Side-chain replacements in a minibinder for a Roadblock/LAMTOR2 domain

The target is a bacterial Roadblock/LAMTOR2 domain-containing protein: MQKKLESLKKINGFLAAGLFSPDGELIVEVNVSQTMKLAEVGALANDVLLKSQEETDIMGVGRGSFIHIVAPKANILMRCLNENTDFHMSEAGRAHIHMMVVLEAEGNIALAKMQLEKVLLDLAADVR

The starting binder has 63 residues: MRDDDEVEISTEPIPGGRYRLRLRFTFADDPDAWLELSIEVPAAFPDSREGALRLARRLLGAR

Predicted structure:
Amino acid sequence: MQKKLESLKKINGFLAAGLFSPDGELIVEVNVSQTMKLAEVGALANDVLLKSQEETDIMGVGRGSFIHIVAPKANILMRCLNENTDFHMSEAGRAHIHMMVVLEAEGNIALAKMQLEKVLLDLAADVR
Amino acid sequence: MRDDDEVEISTEPIPGGRYRLRLRFTFADDPDAWLELSIEVPAAFPDSREGALRLARRLLGAR
Repeated sequence: MQKKLESLKKINGFLAAGLFSPDGELIVEVNVSQTMKLAEVGALANDVLLKSQEETDIMGVGRGSFIHIVAPKANILMRCLNENTDFHMSEAGRAHIHMMVVLEAEGNIALAKMQLEKVLLDLAADVR
Repeated sequence: MRDDDEVEISTEPIPGGRYRLRLRFTFADDPDAWLELSIEVPAAFPDSREGALRLARRLLGAR
């Protein structure tokens, strides 16, 4: 798992990436920042993702699968694996994990989003 | 959340037949402070401004 995240370091402006459980627990981390506490950032981002998914379901637009939080100094991208699967599903070969990438404010967001999807799909083959 | 804080809500189509819900927060106490949340959703966005406002309140108040 961690080796597949290492490829993300090449993204311009990359600060960190991590895999998180649905409960927001950090599973795997690649972090090149000296000051970022990825477990804490991920827990907050996971809370935002879960609330967004819940509210988008209620709105009737389908469960949200990807969030992007933009702040003056950073970009946080988080995507849910198995976005169409109930979080309470425990059957073999299905997992609910979230992947987060954090970039500097001027980081390459488009590339990060593409690579996040690619890496997450590769990891889904390993988890299933 | 303060009475004079603002949330701008918009929706736009994105590639792959999906949509982006965007919430942009600004804060009356600090005009340089801002935060933006984008959520990608699979369906056409119905009239759900009230739902988006509910999400905004949860994000600002639920810690």

Every structure and effect described here comes from a computed prediction of the interface, not from measurement.

Step 1 applies P42K/L55I to the starting binder, which is the first reference. Loop residue P42 rests on the target's V61 and G62, and helix residue L55 on its K51, S52 and E55. The pair comes out behind in the prediction. The binder can no longer be placed with confidence, so there are no reliable contacts to show which replacement is responsible.

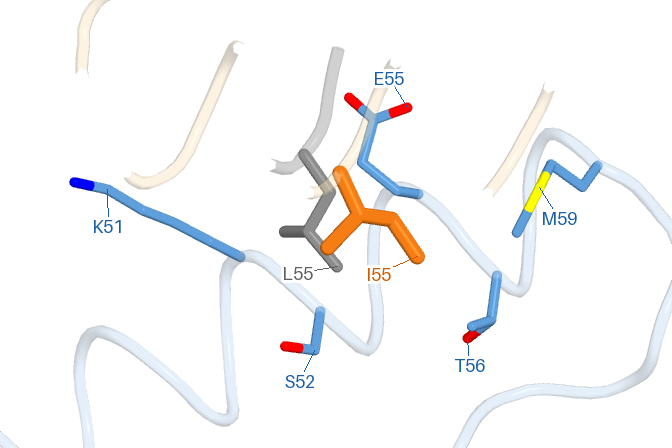
L55I beside target K51, S52, E55, T56 and M59, with the old side chain gray, the new one orange and target residues blue. Throughout, dashed lines are the polar contacts of just the one model drawn; the discussion ignores those that don't recur across predictions.

Step 2 tries L21I/P42N/A52G/R58A. In the reference, strand residue L21 lies against target M59, helix residue A52 grazes it, and P42 meets target V61 and G62. R58, on the helix, leans on target K51 and forms salt bridges with E54 and E55. The calculation disfavors the set. I21 and G52 lose touch with the target, N42 only brushes it, and A58 keeps just its packing against E55. The lost salt bridges and thinner packing are both plausible causes.

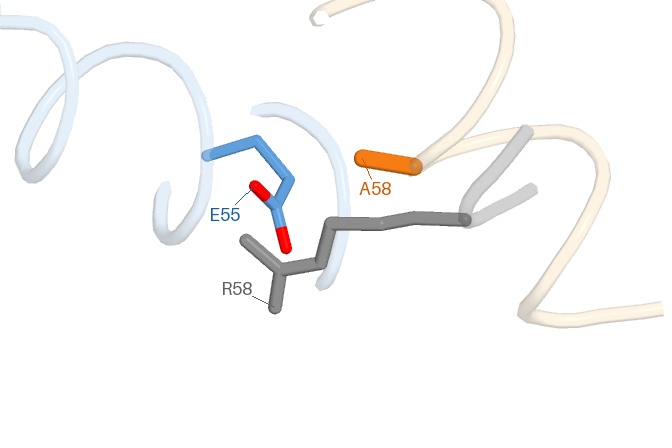
R58A near target E55, with the old binder laid onto the new pose.

Step 3 makes E36M/A52D. E36, in the binder's third strand, pairs its backbone with target V70 and packs against that valine, while A52 lightly touches target M59. The combination is predicted to be deleterious, and no dependable pose emerges. A charged aspartate beside the nonpolar methionine may be the trouble, but neither replacement is tested alone.

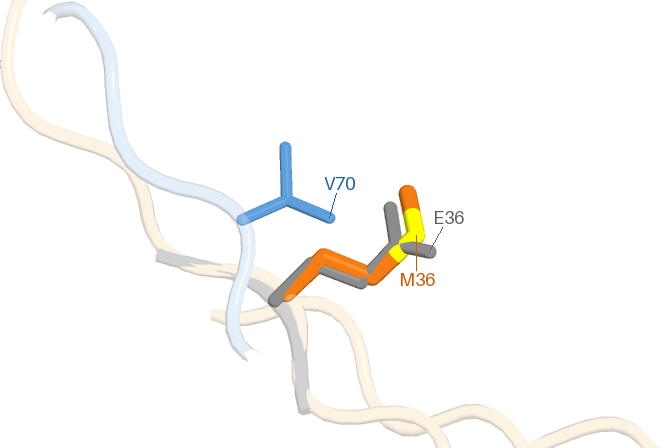
E36M beside target V70.

Step 4 replaces the same glutamate over target V70, this time as E36I alone. It is predicted to boost binding and becomes the reference. I36 keeps both the backbone hydrogen bond and the packing. A branched, nonpolar side chain probably suits the strand and the neighboring valine better than a charged one does.

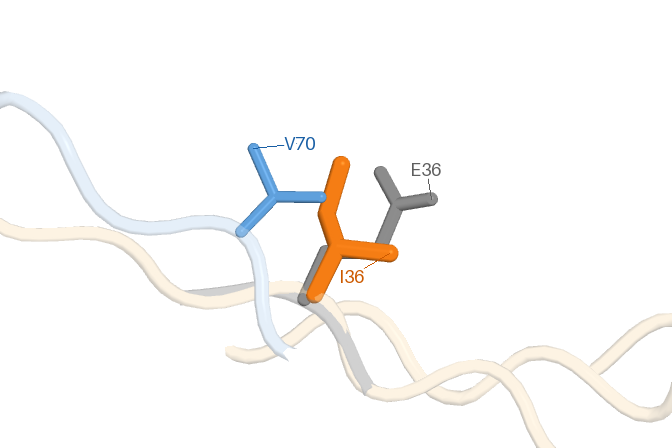
E36I beside target V70.

Step 5 tests R18Q/V41I/A52V/R54N. On the binder's strands, R18 now hydrogen-bonds to target H88, and V41 sits against target T56 and V61. On the helix, A52 skims target M59 and R54 forms a salt bridge with target E55. This variant comes out behind in the prediction. I41 keeps the same partners and V52 gains packing on M59, but Q18 leaves H88 and N54 scarcely reaches E55. The lost polar contacts may outweigh the added packing.

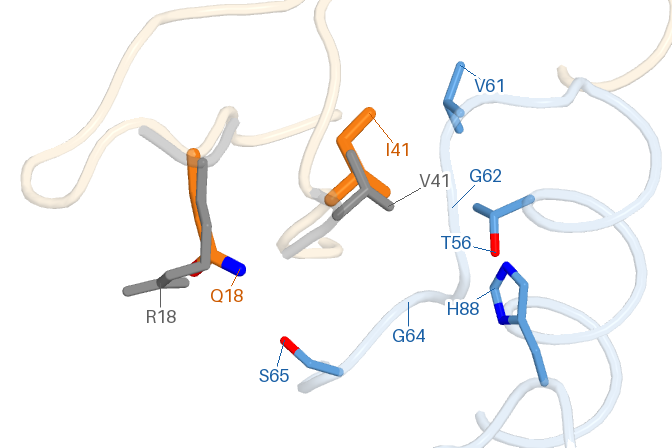
V41I and R18Q with target T56, V61, G62, G64, S65 and H88.

Step 6 is A43R, in the loop after the third strand, where alanine touches target V61 and shares a backbone hydrogen bond with it. The calculation favors the arginine, and it is carried forward. R43 retains both contacts and adds a hydrogen bond to the backbone of target G60. Its longer reach along this target loop is the likely advantage.

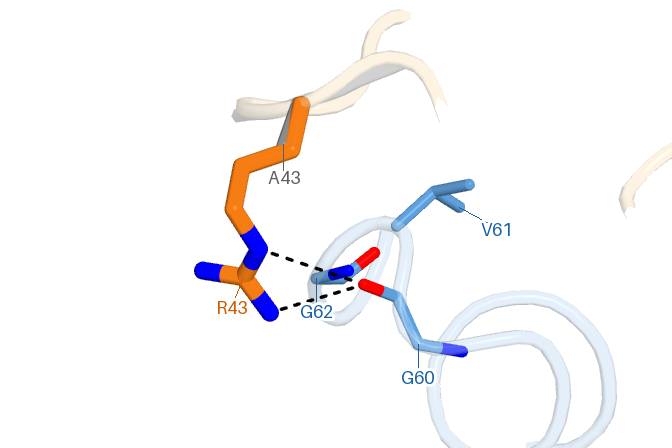
A43R at target G60, V61 and G62.

Step 7, R43Q, exchanges that arginine, with its contacts to target G60 and V61, for glutamine. The change is predicted to diminish binding. Q43 holds on to V61 but makes no bond to G60, which suggests that a shorter, uncharged side chain engages the loop less fully in this setting.

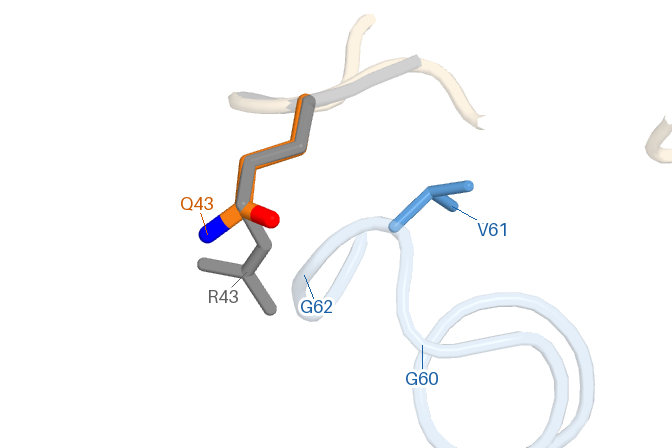
R43Q at target G60, V61 and G62.

Step 8 makes R54Y, at the helix arginine that lies against target E55 and pairs with its charge. It is predicted to be strongly deleterious. Y54 finds no lasting contact. Binder L55 also slips from target K51 and S52 toward M59, while binder R58 stops packing on K51 yet sits near its positive charge. The salt bridge seems to help position the whole helix.

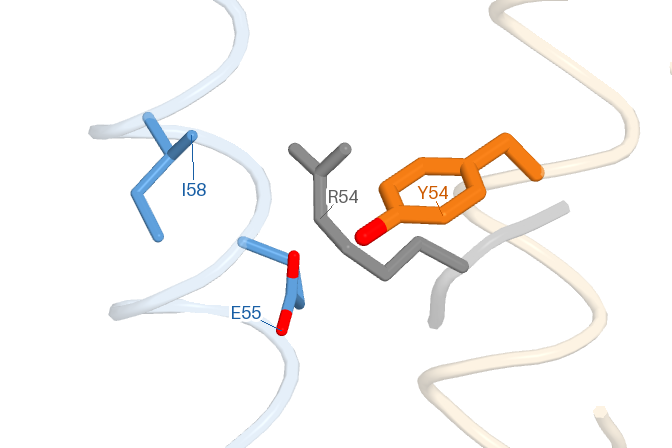
R54Y near target E55 and I58.

Step 9 combines R43G/G61A. R43 engages target G60 and V61, whereas the binder's own G61, in its tail, has no regular partner. The pair comes out far behind in the prediction. G43 retains only the backbone bond to V61, and A61 stays clear of the target. Lost side-chain contact and a looser loop at position 43 are the likelier explanation, although the tail replacement could contribute.

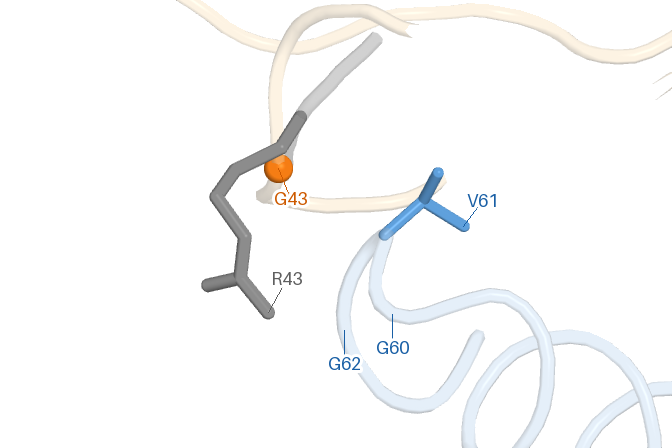
R43G at target G60, V61 and G62.

Step 10 introduces F45A/S48V. Loop residue F45 makes only glancing contact with target V61, as does helix residue S48 with target M59 and V61. The pair is predicted to be beneficial, and the reference takes on both. The binder's new V48 settles against M59, and A45 brushes M59 and V61. Better nonpolar cover for the methionine is a reasonable reading, though removing the phenylalanine may also help. Binder R43 loses its bond to target G60, so that bond appears dispensable here.

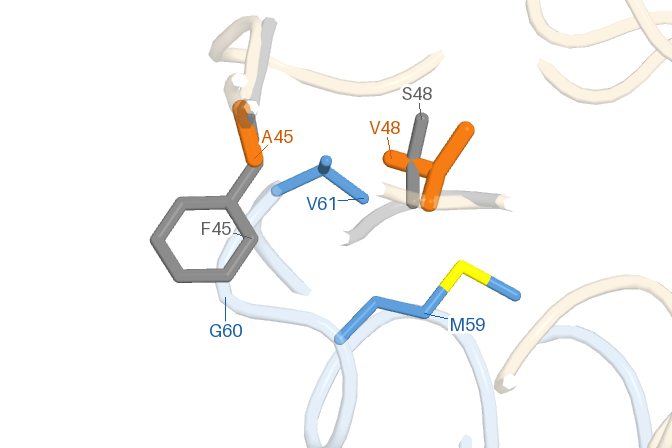
S48V and F45A with target M59, G60 and V61.

Step 11 tries L35I/L37P/E40D/R58Y. Along the third strand, L35 touches target A71, L37 touches target V48 and I67, and E40 lies on target F66 while forming salt bridges with R79 and K113. On the helix, R58 pairs with target E54 and E55. The calculation heavily disfavors this set. I35 and P37 hardly meet the target. D40 keeps its backbone bonds and F66 contact but loses both salt bridges, and Y58 rests on target D47 and K51 with no charge pairing. Proline also tends to disrupt strands, so several losses probably add up.

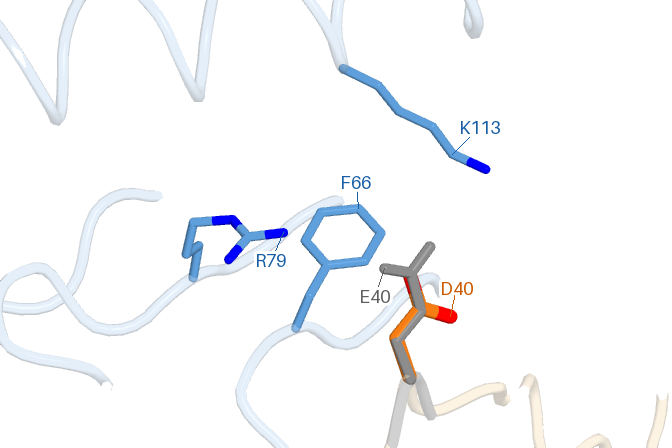
E40D with target F66, R79 and K113.

Step 12, L55F, enlarges the helix leucine that sits against target K51, S52 and E55. It is predicted to diminish binding. F55 keeps those partners and reaches M59 too, and some packing appears elsewhere. However, binder R54 no longer packs against E55, and binder L59 leaves target V48 and K51. The ring may be too bulky for the two helices to lie evenly together.

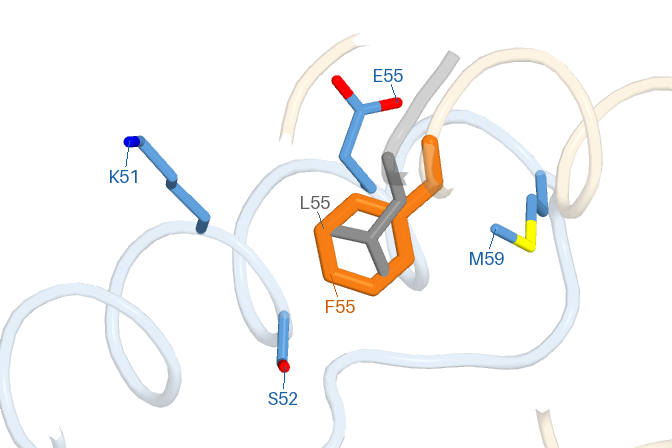
L55F among target K51, S52, E55 and M59.

Step 13 places G16D in a binder loop, at a glycine with no persistent target contact. The replacement is predicted to be neutral and is not kept. D16 likewise has no partner, which fits the outcome, and the positive charge of binder R18 comes near target K113 at no evident cost.

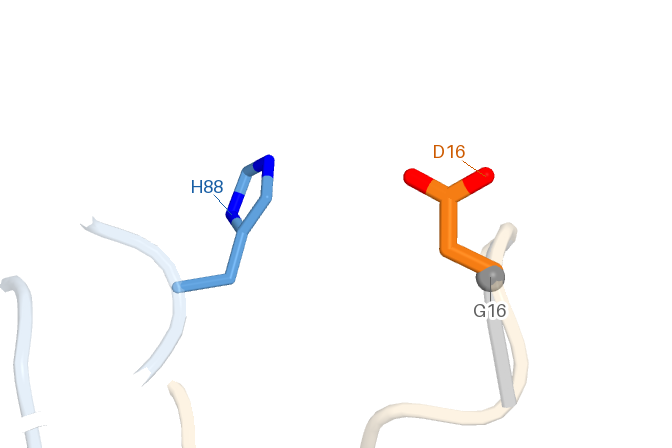
G16D with target H88.

Step 14 tests G51E, at a helix glycine that just reaches target E55 and M59. The variant comes out behind in the prediction. E51 does pack against M59, but placing an acid beside a nonpolar side chain, and near the negative E55, probably costs more than the contact returns.

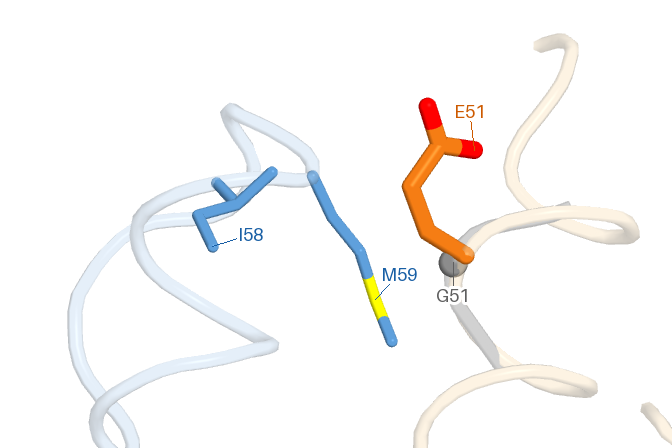
G51E beside target I58 and M59.

Step 15 makes R18L/D32A/L59V/A62P. R18 lies against target H88, loop residue D32 grazes target P72, helix residue L59 meets target V48 and K51, and tail residue A62 has no stable contact. The set is favored by the calculation and becomes the reference. L18 gives up H88, A32 still grazes P72, and P62 stays free. V59 keeps only target V48, while binder R58 gains a backbone hydrogen bond with K51. A smaller side chain at position 59 might let the helix settle, but the contacts do not clearly explain the gain.

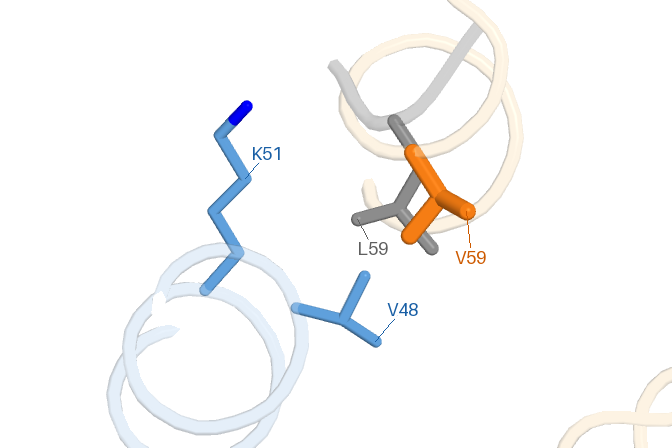
L59V beside target V48 and K51.

Step 16 tries E6T/R43H/E50P/L53E. R43 contacts target V61, while E6 in the first strand and E50 and L53 in the helix have no consistent target partners. The set comes out level in the prediction, and the reference stands. H43 preserves the backbone bond and packing with V61, and the others remain out of contact. With the G60 bond already gone, histidine seems able to do what arginine does here.

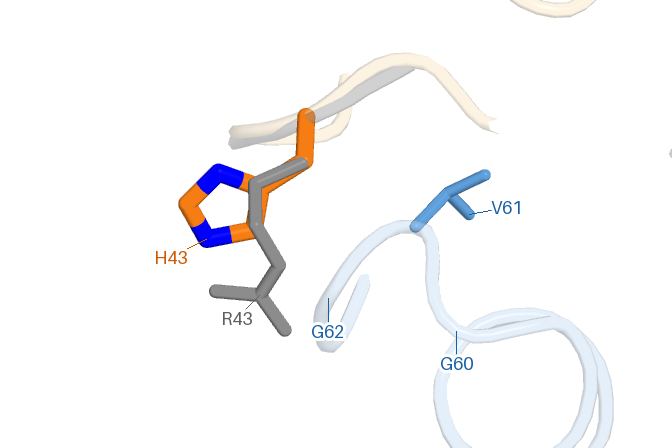
R43H at target G60, V61 and G62.

The best design is the one from step 15, which carries R18L/D32A/E36I/A43R/F45A/S48V/L59V/A62P and comes out far ahead of the start, with a confidently predicted interface: MRDDDEVEISTEPIPGGLYRLRLRFTFADDPAAWLILSIEVPRAAPDVREGALRLARRVLGPR

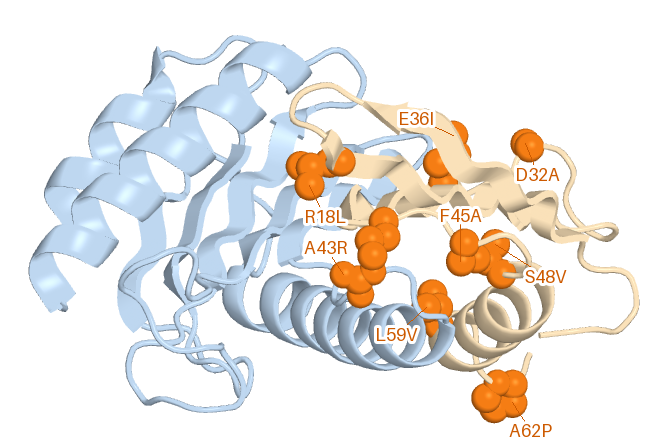
The final complex, with the target pale blue, the binder pale orange and side chains that differ from the start as orange spheres.

The predictions favor a binder whose third strand pairs with the target strand from F66 to V70, through backbone bonds at binder positions 36, 38 and 40. Isoleucine is preferred to glutamate at 36. The best design also keeps nonpolar W34, L35, L37, I39 and V41, and a glutamate at 40 long enough to reach target K113. Around target M59 to G62, it uses L21, P42, a valine at 48 and a sizable residue at 43, where arginine beats alanine and glutamine, and histidine appears tolerated.

On the binder helix, the predictions favor arginines at 54 and 58 facing the target's acidic E54 and E55 patch, with leucine at 55 and room for valine at 59. Single replacements argue against aromatic rings at 54 or 55 and glutamate at 51. With less certainty, because they come only in combinations, the predictions also discourage proline at 37, aspartate at 40 or 52, glycine at 43, and giving up P42 or R58.